# A Minibinder Against Glyoxalase

The target is glyoxalase, possibly just one domain of it.

Target sequence: MEKQFCHMELQTGDVDKARDFYTDLFAWTVQEMPMGDFTYTMLKTAGGENEMGGGIMQKASPDMPTQWLSYVLVEDVDASQSKAKELGGEVVVEKTPVENVGTFGVVTDPTGAAIGLWQPAKKD

Starting design, a minibinder: MAESREEIIRRPKRELREELGDRGYEIYMMVMFRRLKQRAPDITPDDIVEAYYLYKNEGPEAQREYLERARRIRAAERRRRARRRR

This is the structural model for those sequences.
């Protein structure tokens, strides 16, 4: 499996302002996905083989940075997180299975930048 | 008739997957699990699918009621399992 970027997620303190900025700038469309008191704004880019999915969400707490979190496809989140630690990084979100969908995690590199890891479940 | 979480989960995961595509479905589930897991640690992908369509078909109040009920039911199931360990 090639290690490719698979998702770009903006974590922001002002979702409405960010959504308006990026949709105006790039002519992206959105699909709002509300769930309880939380809404995920899925970014739909123009179609084609190179279409990249993205999203905008409210950051989990006010003291977190406003940032784009990139995700990379991996074959094994646990192995990738172990290797990241060997290379001087840190595990920020331990591997987290999503029943029958996949597994995710987050690490930081030695310079402090965060990157997400996504391991899709095998389909039958 | 008495309500059951299993009986009201009538939307197959395939239908949401068809709406969002395979990648969109995976992203949506990843995001929802990451966001919801702390408050509802036992929530399932089927619960998320049902809640999504409850919002679309019946509105935000129906979705909130389902999520609250699912949280309580899944927590009770966990407590019953934990009692077997004592």
């Amino acid at each position: 499996m090639e290690k490719q970027f698979c998702h770009m997620e903006l974590q922001t303190g002002d979702v409405d302002k960010a959504r308006d900025f990026y949709t105006d700038l790039f002519a992206w469309t959105v699909q709002e996905m509300p769930m309880g008191d939380f809404t995920y704004t899925m970014l739909k880019t123009a179609g084609g083989e190179n279409e990249m999915g993205g999203g905008i969400m409210q950051k989990a707490s006010p003291d977190m940075p406003t940032q784009w979190l990139s995700y990379v496809l991996v074959e094994d989140v646990d192995a990738s997180q172990s290797k990241a630690k060997e290379l001087g990084g840190e595990v920020v979100v331990e591997k987290t299975p999503v029943e029958n969908v996949g597994t995710f995690g987050v690490v930081t590199d030695p310079t402090g930048a965060a990157i997400g890891l996504w391991q899709p479940a095998k389909k039958d | 008739m008495a309500e059951s979480r299993e009986e009201i989960i009538r939307r197959p995961k395939r239908e949401l997957r068809e709406e969002l595509g395979d990648r969109g479905y995976e992203i949506y589930m990843m995001v929802m699990f990451r966001r919801l897991k702390q408050r509802a640690p036992d929530i399932t992908p089927d619960d998320i699918v049902e809640a999504y369509y409850l919002y679309k078909n019946e509105g935000p109040e129906a979705q909130r009621e389902y999520l609250e009920r699912a949280r309580r039911i899944r927590a009770a199931e966990r407590r019953r399992r934990a009692r077997r360990r004592r």

Every structure and every ranking here came from a prediction model, not from a lab measurement.

## Helix 2 on the target's strands

The first design was built on the starting sequence, our first current lead. It carried p.Lys13Arg in helix 1 and p.Arg34Lys in helix 2, and it ranked about level, so the lead stayed. Binder Arg34 had formed a salt bridge with the target's Glu9, a hydrogen bond to Tyr71 and a contact with Phe104. Lys34 kept the last two but lost the salt bridge. Arg13 only grazed the target's Glu99 and Asn100. Lysine keeps the positive charge, which may be why so little changed.

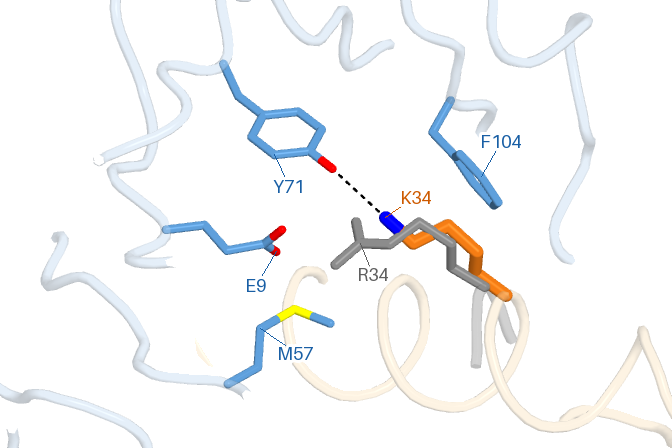
Close-up of p.Arg34Lys, with the old side chain in gray, the new one in orange and the target's Glu9, Met57, Tyr71 and Phe104 in blue. Here and below, any dashes link polar atoms that lie close in one sampled model; the text goes by what most predictions agree on, which may be fewer bonds.

The next design combined p.Tyr28Ile and p.Phe33Met in helix 2 with p.Tyr55Ser in helix 3. The calculation saw no real difference, and the lead was kept. Tyr28 had rested on the target's Met33; Ile28 did too, and also reached Tyr40 and Met42. Met33 of the binder held the target's Val98, as Phe33 had. Ser55, however, merely brushed Pro34, where Tyr55 had sat firmly. Gains at 28 may have offset the loss at 55, but the mutations were not separated.

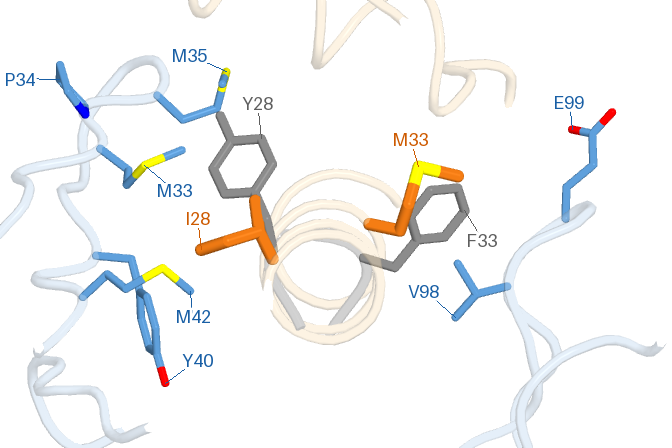
Close-up of p.Tyr28Ile and p.Phe33Met, with the target's Met33, Pro34, Met35, Tyr40, Met42, Val98 and Glu99.

Then came p.Glu26Asp and p.Ile27Val in helix 2, with p.Leu67Phe in helix 4. This design ranked lower and was dropped. Glu26 had touched the target's Val101 and Trp118 and hydrogen-bonded to Trp118. The shorter Asp26 kept the touch but exchanged the hydrogen bond for a salt bridge with Lys123. Val27 stayed on His7 and added Tyr40, while Phe67 stayed on Met35. Binder Gln63 also lost a hydrogen bond to the backbone of Pro34. These mixed changes don't clearly explain the drop.

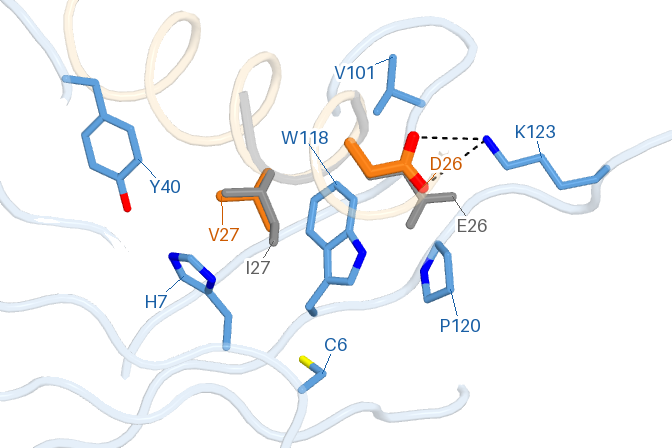
Close-up of p.Glu26Asp and p.Ile27Val, with the target's Cys6, His7, Tyr40, Val101, Trp118, Pro120 and Lys123.

Two helix 2 mutations, p.Asp22Thr and p.Tyr28Asp, were next joined by p.Leu67Tyr in helix 4. The modelled interaction became far weaker, and the lead stood. The model could no longer place any of the three new side chains reliably. Before, Tyr28 had covered the target's Met33 and Leu67 its Met35, while Asp22 had no consistent partner. A negative charge facing greasy methionine is a plausible culprit, though three mutations came together.

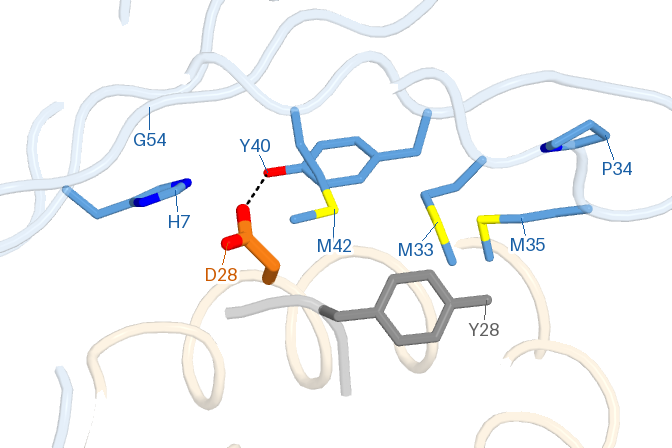
Close-up of p.Tyr28Asp, with the target's His7, Met33, Pro34, Met35, Tyr40, Met42 and Gly54.

## Helix 2 and the loop before helix 3

The following design paired p.Tyr28Phe in helix 2 with p.Thr44Lys in the loop. It ranked higher and became the current lead. Phe28 kept Tyr28's place on the target's Met33, and binder Met32 now reached Met33 as well. Thr44 had only skimmed Glu99; Lys44 formed a salt bridge with it. Opposite charges suit each other, so that new pair probably helped, although binder Arg39 lost its salt bridge with the target's Asp37.

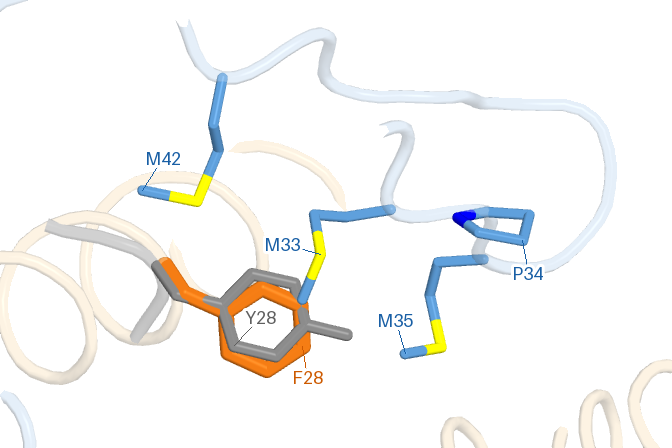
Close-up of p.Tyr28Phe, with the target's Met33, Pro34, Met35 and Met42.

On that lead, three helix 2 mutations were tried: p.Glu26Leu, p.Phe28Met and p.Val31Lys. The calculation strongly disfavored them, and none was kept. Leu26 held the target's Val101 and Trp118 without the hydrogen bond. Met28 kept Met33 and added Tyr40 and Met42. Val31 had lain on Phe38 and Tyr40; Lys31 gave up Phe38, bridged to Glu9 and hydrogen-bonded to Tyr71. Those were Arg34's partners, and Arg34 lost both. Two positive residues were perhaps competing for one glutamate.

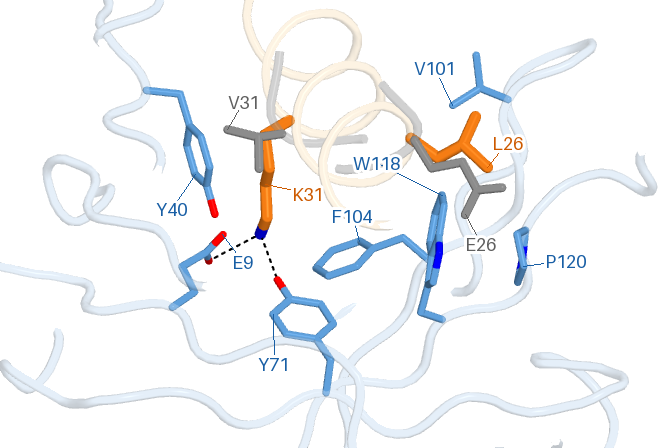
Close-up of p.Val31Lys and p.Glu26Leu, with the target's Glu9, Tyr40, Tyr71, Val101, Phe104, Trp118 and Pro120.

Next, p.Ile27Gly and p.Phe33Tyr in helix 2 were combined with p.Asp42His in the loop. The modelled interaction got stronger, and all three joined the lead. Ile27 had touched the target's His7 and Met42, whereas Gly27 had only a glancing contact with His7 and Tyr40. Tyr33 kept Val98 but let go of Thr96. Position 42 had no consistent partner either way. Nearby, Phe28 gained Met42, Val31 gained Met57 and Pro45 gained Val98. Tiny glycine may have given its neighbors room, but the three mutations can't be told apart.

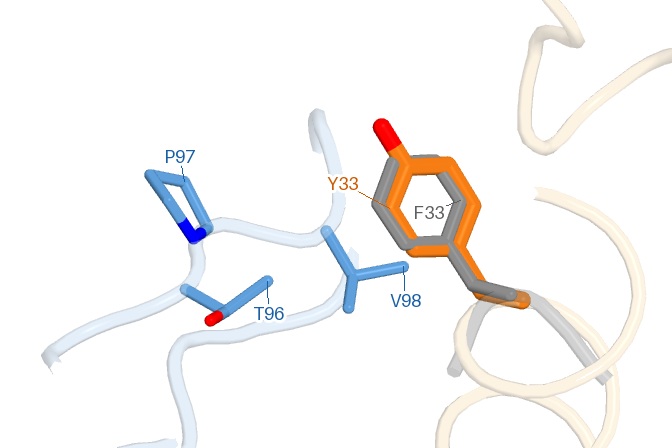
Close-up of p.Phe33Tyr, with the target's Thr96, Pro97 and Val98.

## Helix 1 and helix 4

Alanine went in at two places, p.Glu19Ala in helix 1 and p.Leu67Ala in helix 4. The design ranked far lower, and the lead was unchanged. Glu19 had hydrogen-bonded to the target's Gln31, and Leu67 had covered Met35; both contacts vanished. Phe28 lost Met42 too. Alanine is probably too small to replace either side chain here.

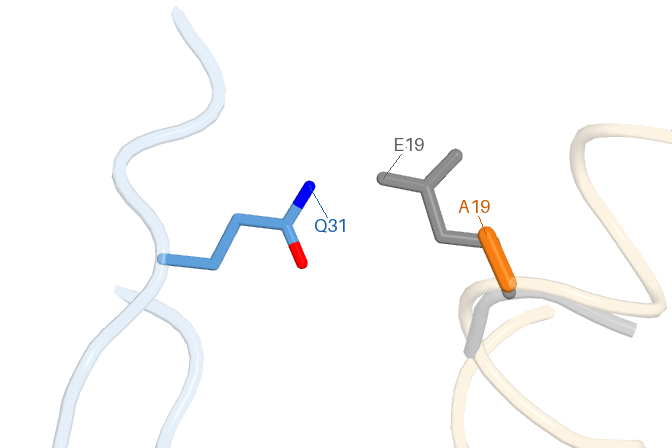
Close-up of p.Glu19Ala, with the target's Gln31.

The same two helices then received p.Pro12Ile and p.Arg78Ala. This design was favored by the calculation and became the current lead. Neither position had a consistent partner on the target, before or after. The one change was that Glu19 now also lay against Gln31. The contacts don't explain the gain.

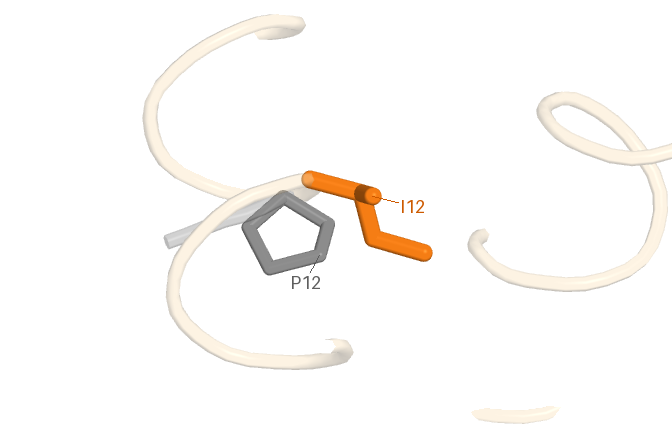
Close-up of p.Pro12Ile, where no target residue is close enough to be drawn.

## The middle of helix 2 and its neighbors

Back in helix 2, p.Glu26Ile and p.Met30Gln were tried together. They were expected to hurt, and the lead was kept. Ile26 still touched the target's Trp118 but could not replace Glu26's hydrogen bond to it. Gln30 kept Met30's contacts with Tyr71, Phe104 and Trp118, and even added a hydrogen bond to Tyr71. A polar side chain may suit that largely aromatic patch less well, but position 26 clouds the picture.

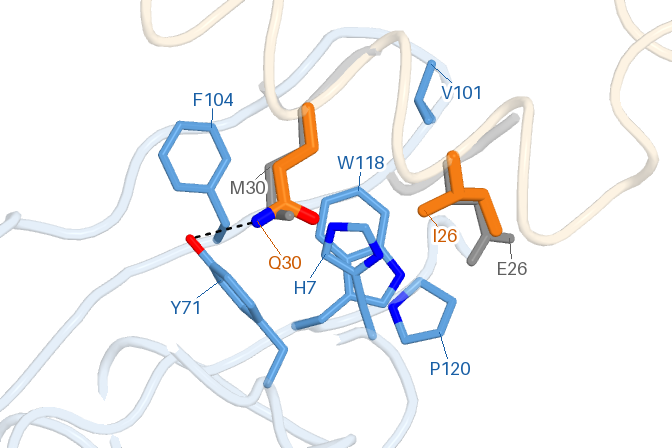
Close-up of p.Met30Gln and p.Glu26Ile, with the target's His7, Tyr71, Val101, Phe104, Trp118 and Pro120.

Helix 2 took p.Arg23His, and helix 4 took p.Leu67Ile. The result ranked lower and went no further. Arg23 had lain along the target's Leu73; His23 left it and only grazed Cys6, Glu51 and Gly53. Ile67 still covered Met35. Histidine's shorter reach may be part of the reason.

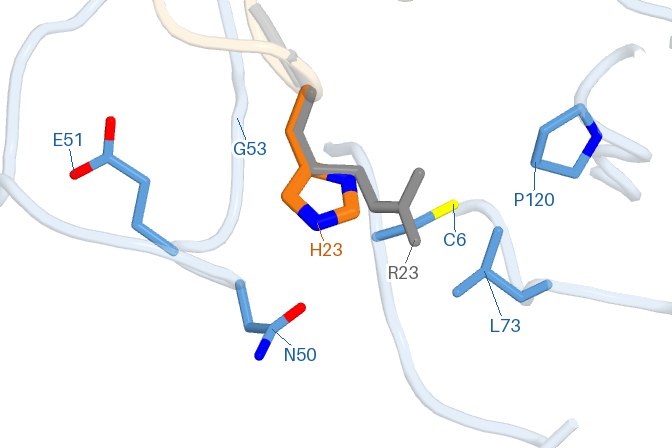
Close-up of p.Arg23His, with the target's Cys6, Asn50, Glu51, Gly53, Leu73 and Pro120.

Two polar replacements followed, p.Val31Gln in helix 2 and p.Pro45Ser in helix 3. The ranking hardly moved, and the lead stayed. Gln31 kept the target's Tyr40 and Met57 but lost Phe38. Ser45 lost Val98, yet it hydrogen-bonded to Glu99 through its own backbone, and its side chain bonded to Glu99's backbone. New polar contacts may have balanced lost greasy ones.

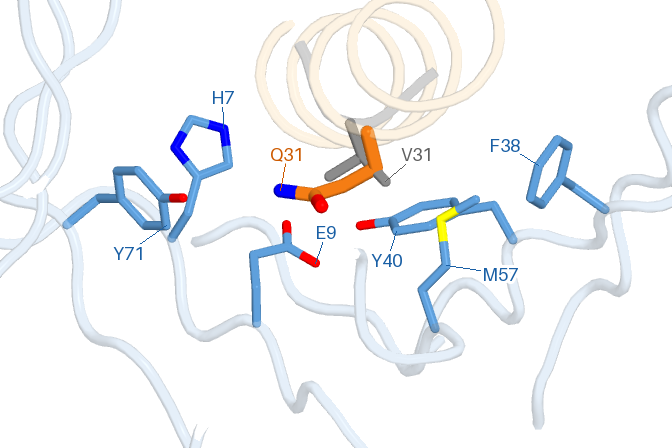
Close-up of p.Val31Gln, with the target's His7, Glu9, Phe38, Tyr40, Met57 and Tyr71.

Another helix 2 pair was p.Gly24Thr with p.Arg35Phe. The modelled interaction weakened, and neither mutation was carried forward. Thr24 made a fuller contact with the target's Met42 than Gly24 had, and Phe35 stayed on Phe38 as Arg35 had. Glu19 did stop lying against Gln31, but the contacts offer no convincing reason for the drop.

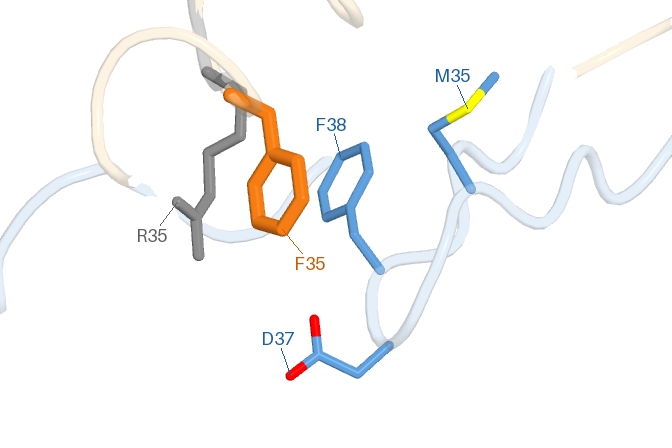
Close-up of p.Arg35Phe, with the target's Met35, Asp37 and Phe38.

Helix 1 then took p.Leu16Asp while helix 2 took p.Phe28Tyr. The two designs ranked about equally, so the lead did not change. Tyr28 kept both of Phe28's contacts, the target's Met33 and Met42, plausibly because both side chains are aromatic. Leu16 had only skimmed Met33, and Asp16 had no consistent partner.

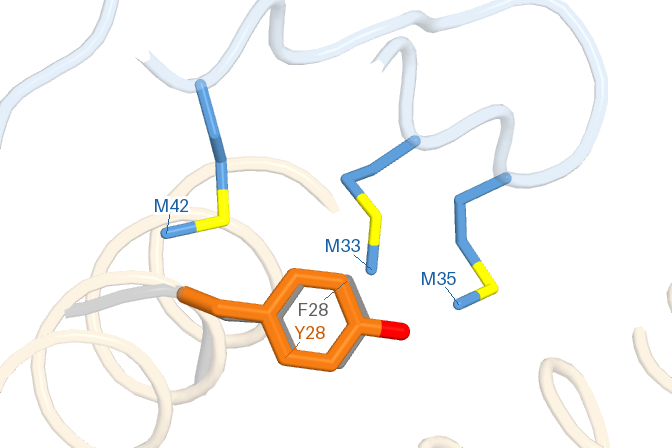
Close-up of p.Phe28Tyr, with the target's Met33, Met35 and Met42.

## Helices 2 and 3 around Met33 and Met35

The next design combined p.Val31Ile and p.Met32Leu in helix 2 with p.Tyr52Arg in helix 3. It ranked far lower and was set aside. Ile31 kept the target's Tyr40 and Met57, gained Glu9 and lost Phe38. Arg52 stayed on Met33. Met32 had covered Met33, Met35 and Phe38, while Leu32 held none of them consistently. Leucine's shorter side chain may not reach, though the other mutations could share the blame.

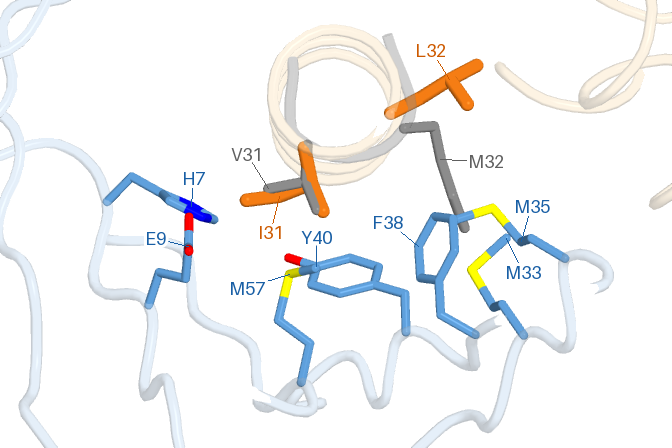
Close-up of p.Val31Ile and p.Met32Leu, with the target's His7, Glu9, Met33, Met35, Phe38, Tyr40 and Met57.

Finally, helix 2 received p.Arg23Met and helix 3 p.Ala51Phe. The calculation strongly disfavored the pair, and the lead was retained. Met23 kept the target's Leu73 and added Cys6. Phe51 stayed on Met35, as Ala51 had, but binder Leu36 lost that same residue. The larger ring may have crowded Leu36 out.

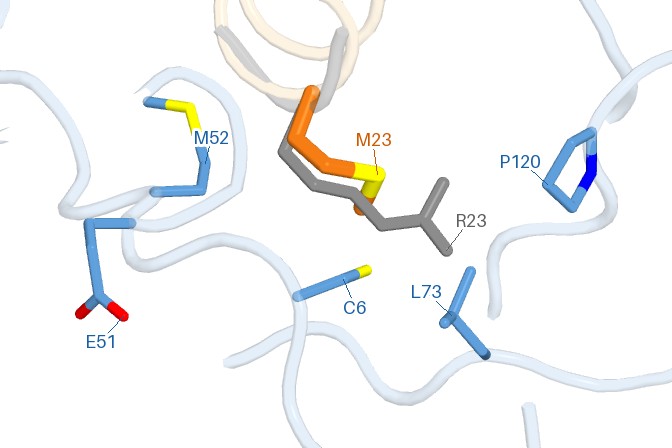
Close-up of p.Arg23Met, with the target's Cys6, Glu51, Met52, Leu73 and Pro120.

The best design overall was therefore the one that gained p.Pro12Ile and p.Arg78Ala, on top of p.Ile27Gly, p.Tyr28Phe, p.Phe33Tyr, p.Asp42His and p.Thr44Lys. It ranked far above the start, with a clearly defined predicted interface.

Final design: MAESREEIIRRIKRELREELGDRGYEGFMMVMYRRLKQRAPHIKPDDIVEAYYLYKNEGPEAQREYLERARRIRAAEARRRARRRR

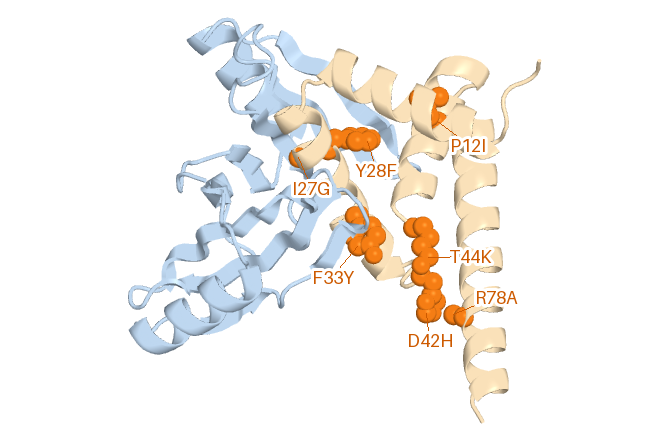
The whole final complex, with the target in pale blue, the binder in pale orange and the side chains that differ from the start as orange spheres.

## What this target wants from a binder

The predictions favor a second helix that lays greasy side chains on the target's strands. Position 28 should be nonpolar or aromatic: Phe and Tyr looked interchangeable on Met33, while the design with Asp fell far. Met32 and Met30 are worth keeping, since the designs that replaced them ranked lower. At 31, Val is the safe choice; Gln was tolerated, but the designs with Lys or Ile did much worse.

Leu67 belongs on Met35. Phe, Tyr, Ala and Ile were all tried there, each in a design that ranked lower, though never alone. Small Ala51 also looks preferable to Phe.

Charge matters at a few points. Position 34 wants a positive residue near Glu9 and Tyr71, and a second one at 31 is best avoided. Lys44 suits Glu99. Glu26, beside Trp118, and Arg23, beside Leu73, are best left alone, because every design that changed them ranked lower. Glu19 is worth keeping for Gln31. All of this is advice from predictions, and most of it rests on mutations made together.